A nanobody against the macrolide export protein MacB

The surface we are looking at is built from helices, strands and loops, and it combines hydrophobic side chains with lysines and arginines. It belongs to MacB, the macrolide export ATP-binding/permease protein, here from the Terrabacteria group, and the binder covering it is a nanobody.

The target sequence, which may be a single domain, is: MTSIIKCKNLTKKYGKHIILDQFNLTVEQGEMIAITGKSGCGKSTLLNILGLIEPFDEGTVTILGKENIKPVSHEAILMIRHHINYLFQNFALVDNETVKQNLMYALQYTKMKKADKEKAIETALDKVSLKELMNQKVATLSGGQQQRVAVARIILKPCDIILADEPTGSLDEENSQLIMNLLKSLHTLGKTIVIVTHDMRIASQTERIIEIGKNS

The starting nanobody is: QWQLVESGGGLVQAGGSLRLSCTASGFTLSKYPMGWYRQTAGNEREWVAFIDTDGDAEYADSVEGRFTISRDNAKNTVYLQMNSLKPEDTAVYYCAAYDLLLRALLVIDYWGQGTPVTVSS

Co-folded model of the target and the binder:
């Protein structure tokens, strides 16, 4: 099997400022890697490019064998819908909707019957000890409970690739451990995981560390 | 509340034309990529056309050259111009808006209730 993510001579600029300069990356299917570097060196920009939400200026980006998908095109939406999962430190839940509805979005495009989707949601909530809150609006939950909803959503959404942007950066120790345990378990299941972090304790838990922003 | 309302469906003879409209309320349509789908009984919804926020369009092979998607952001409306209609185009047509929660990289679809189109031979 070949690479699942390949960047060749990837260049990204904001005005005159070059963020990525002929950057190369190959990620094999099932790898768990970390991308490190100083603040402002292009780590989050790289993840947004790989997530098909930000354009780049030169080079090629190939994801699951598809080259240079235009951001926010129909093809990009299909890739996001079916193949890519993204983990933020603040988890981006829909506050005015229930826990169940937030999780149902992860299963929206599966071919599962409604009853099977509801069973899967119950099972995921059991894993994060939150089943009894299924019908509550997210806005009524504590921060820790909201994080567990986001963890359950990540478990549920079908994907091949998980992109994690500083996944533990604003979390207390207990919730940081929950996220890292989730990522390790998904990696064990064969998912490809790319973590962006400045924290070497997190980066050292991956199979390969790539530093950017120190080229010269 | 976010709402999409389709209109313009009906009965038409093969070779004829229809123009479908989809008007958004409760949100600004220009901020979202939009699509048209169609569905026949017992089948999954089939993608028909897509238009991004810049106005670039994509079409399913079965309708390319016959259908045109366009948007009028001032009227908060997306159109599907359907020409050279065939009996195979008979379906309920649905408009969709794609809300990308960028921080979750999650697509949330908003759907209308659909407008039926019947093409008789």
């Amino acid at each position: 099997m070949t690479s699942i993510i390949k960047c060749k001579n990837l260049t990204k600029k904001y005005g005159k400022h070059i963020i990525l300069d002929q950057f190369n990356l190959t990620v094999e299917q099932g790898e768990m890697i970390a991308i490190t570097g100083k603040s402002g060196c292009g780590k989050s920009t790289l993840l947004n490019i790989l997530g098909l939400i930000e354009p780049f200026d030169e080079g090629t980006v190939t994801i699951l064998g598809k080259e240079n998908i235009k951001p926010v095109s129909h093809e990009a939406i299909l890739m996001i819908r079916h193949h890519i999962n993204y983990l933020f430190q603040n988890f981006a839940l829909v506050d005015n909707e229930t826990v169940k509805q937030n999780l149902m979005y992860a299963l929206q495009y599966t071919k599962m019957k409604k009853a099977d989707k509801e069973k899967a949601i119950e099972t995921a909530l059991d894993k994060v000890s939150l089943k009894e809150l299924m019908n509550q609006k997210v806005a009524t939950l504590s921060g820790g409970q909201q994080q567990r909803v986001a963890v359950a959503r990540i478990i549920l959404k079908p994907c091949d690739i998980i992109l994690a942007d500083e996944p533990t950066g604003s979390l207390d120790e207990e919730n940081s451990q929950l996220i890292m345990n989730l990522l390790k378990s998904l990696h064990t299941l064969g998912k490809t995981i790319v973590i962006v972090t400045h924290d070497m304790r997190i980066a050292s838990q991956t199979e390969r560390i790539i530093e950017i922003g120190k080229n010269s | 509340q976010w709402q999409l309302v389709e209109s313009g469906g009906g009965l038409v003879q093969a070779g004829g034309s229809l123009r479908l409209s989809c008007t958004a309320s409760g949100f600004t349509l220009s901020k979202y990529p939009m699509g048209w789908y169609r569905q026949t009984a017992g089948n999954e919804r089939e993608w028909v056309a897509f238009i991004d926020t810049d106005g670039d369009a994509e079409y399913a092979d079965s309708v390319e050259g016959r259908f045109t998607i366009s948007r009028d952001n001032a009227k908060n409306t997306v159109y599907l111009q359907m020409n050279s209609l065939k009996p195979e185009d008979t379906a309920v047509y649905y408009c969709a808006a794609y809300d990308l929660l960028l921080r979750a990289l999650l697509v949330i679809d908003y759907w209308g209730q659909g407008t039926p189109v019947t093409v008789s031979s």

Every structure here is computed, and every binding outcome is inferred from those structures rather than measured. Residues are numbered sequentially along each chain, without an antibody scheme.

At the start, the binder's CDR2 lies against target residues between K70 and I77, while its leucine-rich CDR3 reaches across target I53, I80, F88 and Y105. Each candidate is made from, and compared with, the best design so far, which we call the template.

We begin with F50S+D109F. Binder F50, in CDR2, rests on target S73, H74 and I77. Binder D109, in CDR3, forms a salt bridge with target R81 and a hydrogen bond to target Y109. The pair is predicted to weaken binding, so the starting design remains the template. No reliable pose emerges, and the cost could lie in the lost ring, the lost charge or both.

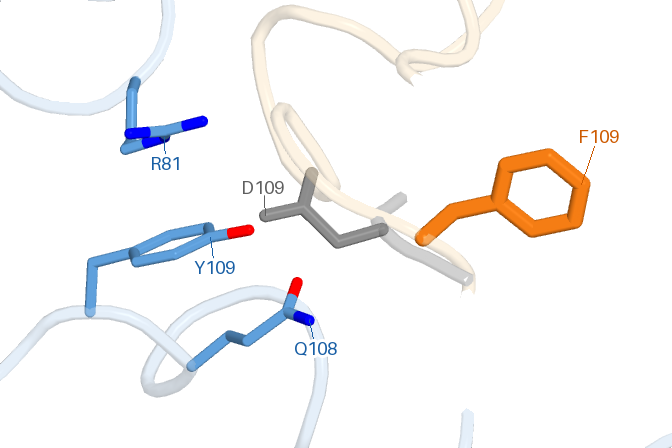
D109F, laid onto the earlier design's pose, with the old side chain in gray, the new one in orange, and target R81, Q108 and Y109 in blue. Each close-up shows one of several predicted models, with close polar atoms joined by dashes; a bond that most other predictions lack is treated as absent in the text.

Next comes L102R+L106I, in CDR3. Binder L102 touches target I53, and binder L106 sits against target Y105, R153 and K157. The result is a large predicted gain, and both substitutions enter the template. R102 keeps the contact with I53 and adds a hydrogen bond to its backbone, while I106 keeps the leucine's partners. Elsewhere, binder D54 gains a salt bridge with target K70, and binder L100 reaches target I80. Arginine's long stem and hydrogen-bonding tip plausibly suit this loop, though the two substitutions are not separated here.

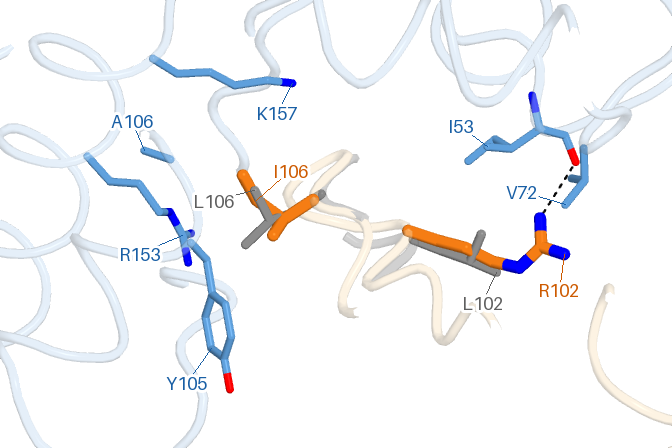
L102R+L106I beside target I53, Y105, R153 and K157.

Now consider R103G+I106L. Binder R103 leans on target F88, and I106, which returns to leucine, contacts target Y105, R153 and K157. The pair is predicted to be tolerated, with about the same standing, and the template stays. G103 only grazes target Y86, F88 and A92, and L106 keeps the same neighbours. This suggests that the side chain at 103 contributes little and that either isomer fits at 106.

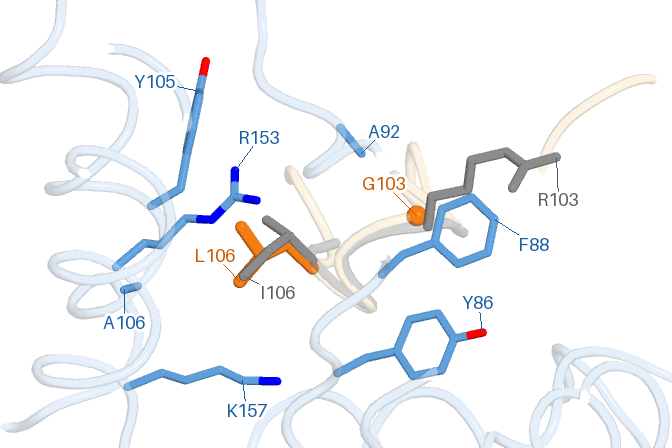
R103G+I106L with target Y86, F88, A92, Y105, R153 and K157.

In L100G+D109F, the binder gives up a leucine lying against target V72 and I80, along with the aspartate that engages target R81 and Y109. By the model, this candidate is far less likely to bind, and it is dropped. It cannot be placed with confidence. Glycine offers no hydrophobic bulk and may loosen CDR3, while phenylalanine cannot form a salt bridge.

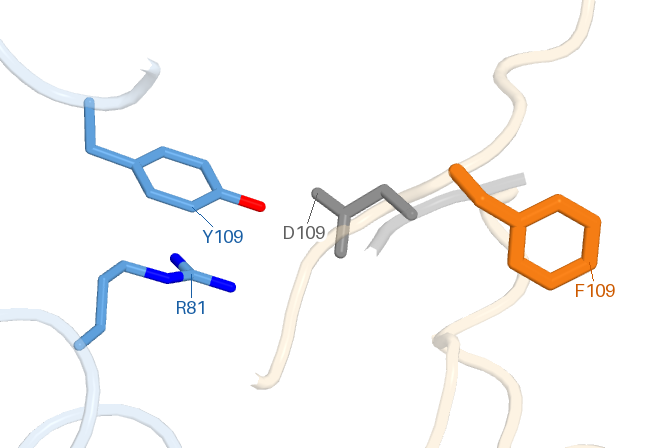
D109F next to target R81 and Y109.

With D52N+R102L we alter both loops. Binder D52 forms a salt bridge with target K70, and binder R102 holds target I53 through contact and a backbone hydrogen bond. The combination is expected to reduce affinity and is not kept. N52 merely brushes target V72, and L102 touches I53 without the hydrogen bond. The links from binder D54 to K70 and from binder L100 to target I80 also disappear. Weaker polar anchoring at either site could be responsible.

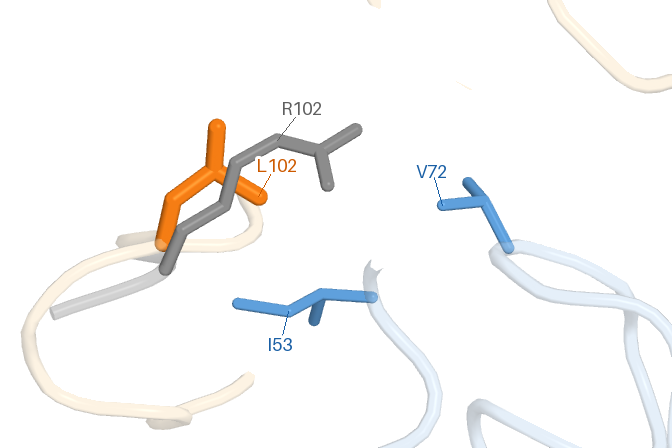
R102L near target I53 and V72.

Take R103G+V107P. Binder R103 contacts target F88. Binder V107 nestles against target I77, I80 and R81 and makes a backbone hydrogen bond to target Q108. Here we see a large predicted loss, and the template is unchanged. There is no trustworthy pose, but since R103G appeared in a tolerated pair, suspicion falls on proline, which restricts the backbone and has no amide hydrogen to donate.

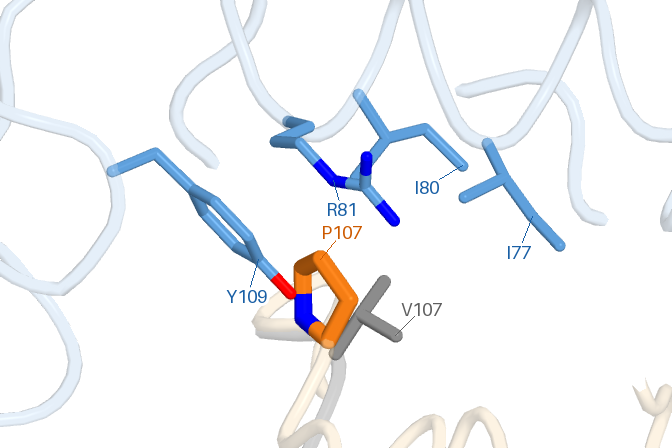
V107P among target I77, I80, R81 and Y109.

F50Y+I106P adds a hydroxyl to the binder ring resting on target S73, H74 and I77, and replaces the isoleucine beside target Y105, R153 and K157. It is predicted to be severely damaging, so we leave it behind. The model finds no convincing arrangement. Proline may distort CDR3, the hydroxyl may lack room, or both may happen.

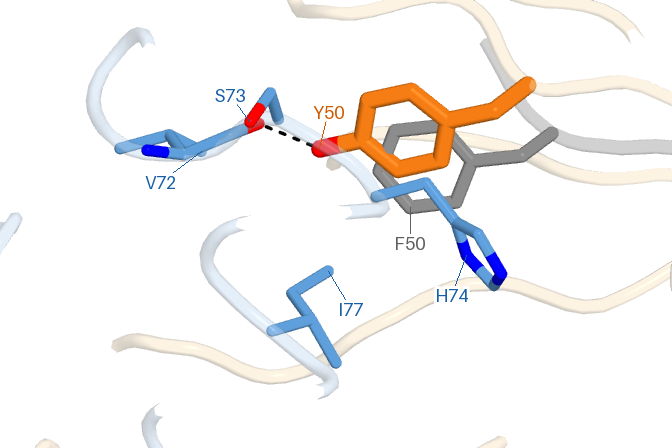
F50Y alongside target V72, S73, H74 and I77.

We turn to I106D+D109Y. Binder I106 contacts target Y105, R153 and K157, while binder D109 pairs with target R81 and Y109. These substitutions are expected to reduce affinity sharply, and neither is retained. The pose is too uncertain to read. An aspartate near arginine and lysine might look attractive, but position 106 probably needs nonpolar contact, and burying a charge is costly. Losing the salt bridge at 109 could equally explain the result.

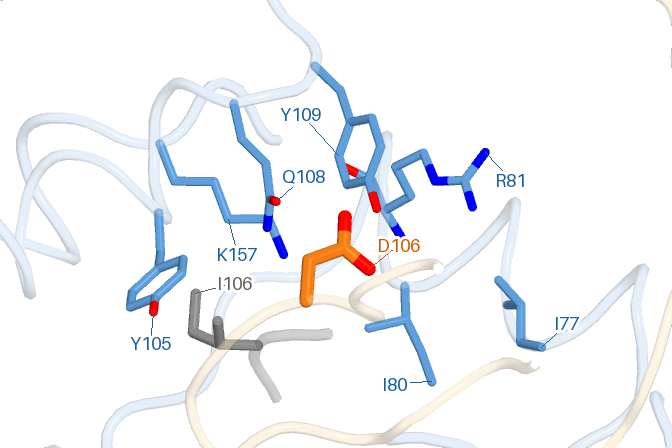
I106D with target I77, I80, R81, Y105, Q108, Y109 and K157.

F50L+E58K lies entirely in CDR2. Binder F50 covers target S73, H74 and I77, and binder E58 touches H74 and hydrogen-bonds to its backbone. Binding is predicted to weaken greatly, and the template stands. Without a dependable pose, we can only infer that leucine covers the helix less well than a ring, or that lysine is a poor replacement for an acid on this basic surface.

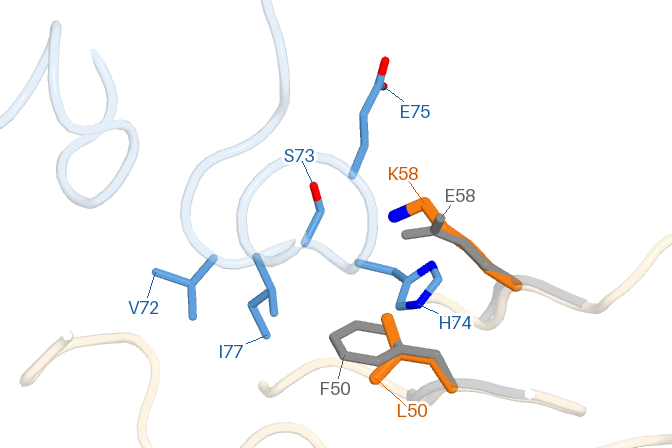
F50L+E58K, laid onto the earlier design's pose, with target V72, S73, H74, E75 and I77.

What about L101V+D109K? In the template, binder L101 only skims target V94, and binder D109 has its bonds to target R81 and Y109. The model makes this candidate much less likely to bind, and it is set aside. No settled pose is available, but lysine would put a positive charge beside R81, so repulsion is a reasonable guess. A cost from the valine cannot be excluded.

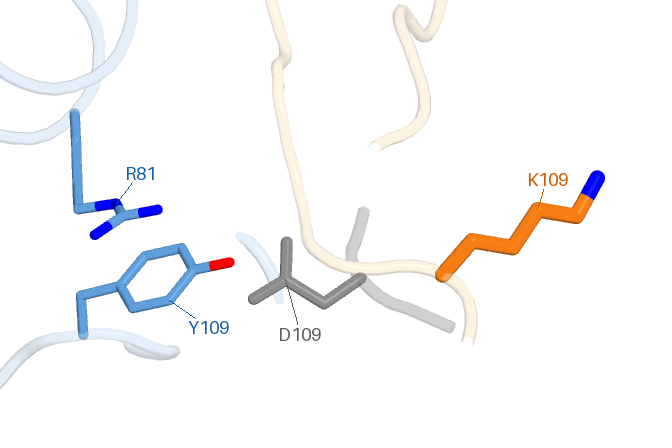
D109K beside target R81 and Y109.

D52N+R103G recombines substitutions we have met, at the binder aspartate paired with target K70 and the binder arginine lying on target F88. The outcome is a predicted loss, so the template holds. N52 makes only glancing contact with target K70 and V72, as G103 does with target Y86, F88 and A92. Binder P33, in CDR1, loses target I77, and binder I106 loses target Y105. Both candidates carrying D52N have fallen back, which points toward the missing charge.

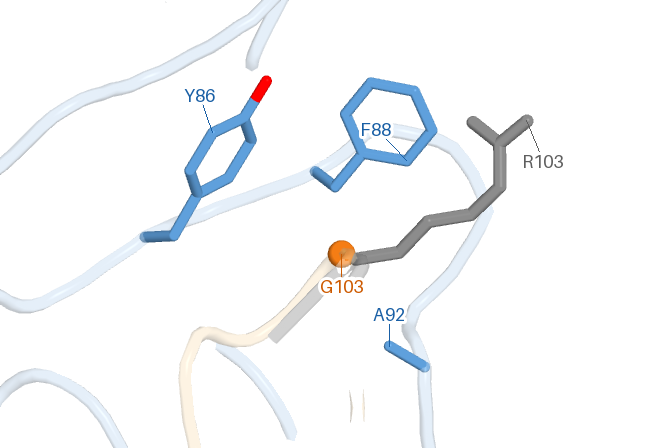
R103G near target Y86, F88 and A92.

In D54A+I106L, the binder residues replaced are another aspartate bridging to target K70 and the isoleucine against target Y105, R153 and K157. This is predicted to be damaging and is not carried forward. A54 has no stable partner, while L106 keeps its neighbours. Other contacts shift: binder L100, L101 and R103 pick up target I77, I53 and V94 respectively, but binder R102 lets go of I53, and framework E44 loses its salt bridge with target K111. Because I106L appeared in a tolerated pair, removing the acid is the likelier cause.

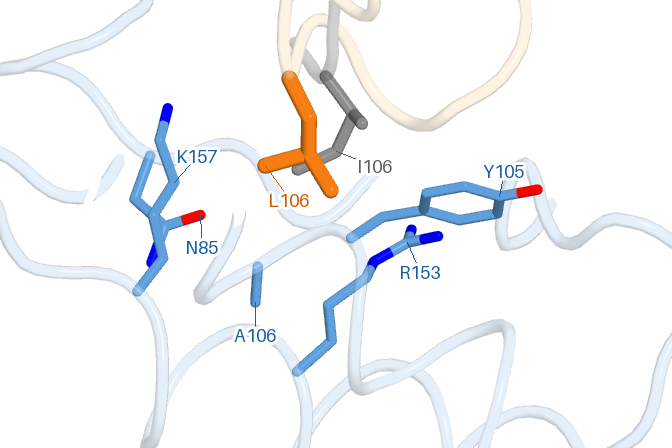
I106L with target N85, Y105, A106, R153 and K157.

Y98H+D99V takes us to the beginning of CDR3. Binder Y98 lies against target I77 and R81, whereas binder D99 has no consistent target contact. The pair is expected to enhance affinity, and this candidate becomes the template. H98 stays on I77 and now hydrogen-bonds to R81, so the smaller ring may place a nitrogen acceptor well. V99 still has no steady partner, and the contacts do not explain any part it plays.

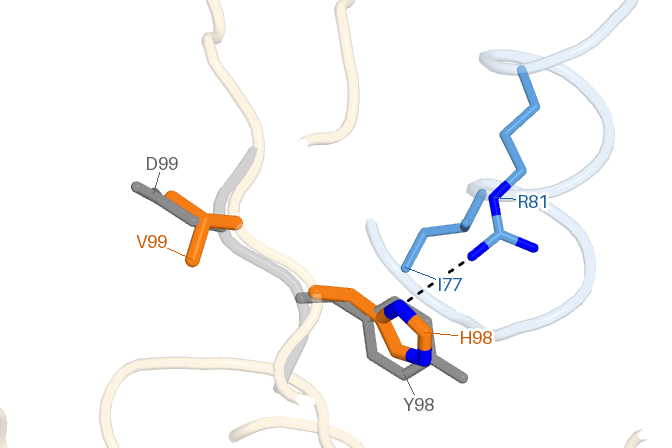
Y98H+D99V beside target I77 and R81.

From there we try H98W+L100Y. Binder H98 engages target I77 and R81, and binder L100 now sits among target I53, V72 and I80. The predicted loss is large, and the template keeps its histidine and leucine. The model offers no credible pose. Larger rings may crowd this region, and tryptophan lacks histidine's acceptor nitrogen.

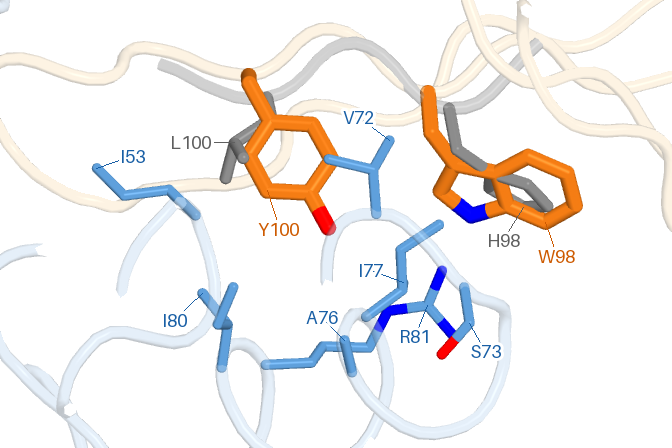
H98W+L100Y among target I53, V72, I77, I80 and R81.

Then there is E58D+R103G, which shortens the binder acid bonded to the backbone of target H74 and removes the side chain on target F88. Predicted binding is essentially unchanged, and the template is retained. D58 still hydrogen-bonds to H74, and G103 lightly touches target Y86, F88 and A92. Binder P33 and H98 lose contact with target I77, and binder L100 with target V72, apparently at little cost. Either acid seems able to serve at 58.

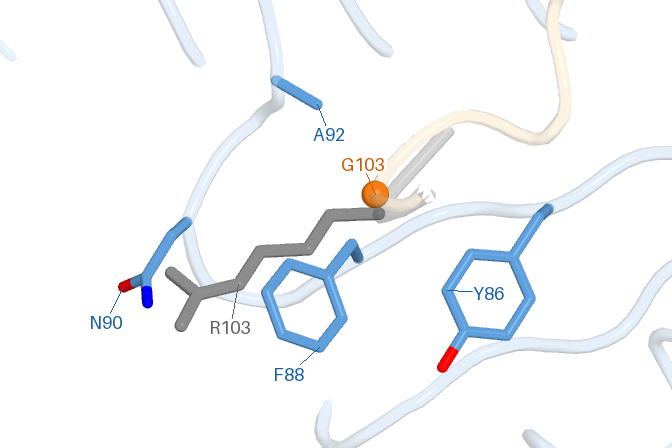
R103G with target Y86, F88, N90 and A92.

The best design overall therefore carries Y98H+D99V+L102R+L106I. By the model it is far more likely to bind than the starting nanobody, although confidence in its predicted interface is only moderate.

Its sequence is: QWQLVESGGGLVQAGGSLRLSCTASGFTLSKYPMGWYRQTAGNEREWVAFIDTDGDAEYADSVEGRFTISRDNAKNTVYLQMNSLKPEDTAVYYCAAHVLLRRALIVIDYWGQGTPVTVSS

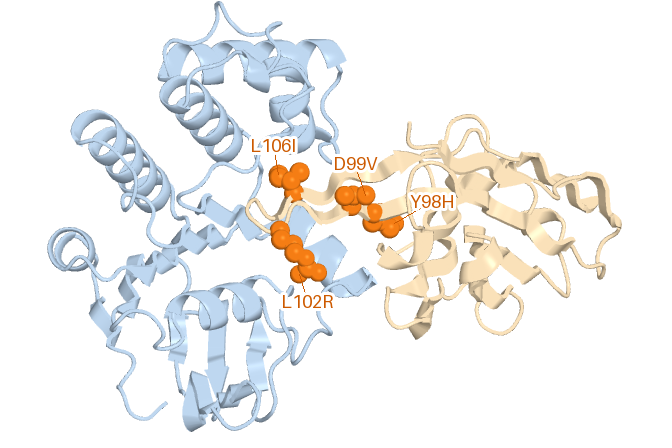
The whole final complex, with the target in pale blue, the binder in pale orange, and the side chains that differ from the start as orange spheres.

So what does this target want from a binder? Substitutions always came in pairs, so preferences at single positions remain inferences. The predictions favor an aliphatic core in CDR3: L100 against target I53, V72 and I80, isoleucine or leucine at 106 against target Y105, R153 and K157, and V107 against target I77 and R81. Binder L105, never varied, sits among target I53, I80, I84 and Y86. In CDR2, they favor keeping F50 over target S73, H74 and I77.

Around that core, the predictions favor aspartates at binder 52 and 54, joining D56 at target K70, an acid at 58 for target H74, and D109 for target R81 and Y109. They also favor hydrogen-bonding side chains, with histidine at 98 facing target R81 and arginine at 102 reaching the backbone of target I53. Binder position 103 appears permissive. They argue against neutralizing or reversing those acids, replacing F50, putting proline at 106 or 107 or an acid at 106, stripping 100 to glycine, and placing large aromatic rings at 98 and 100 together.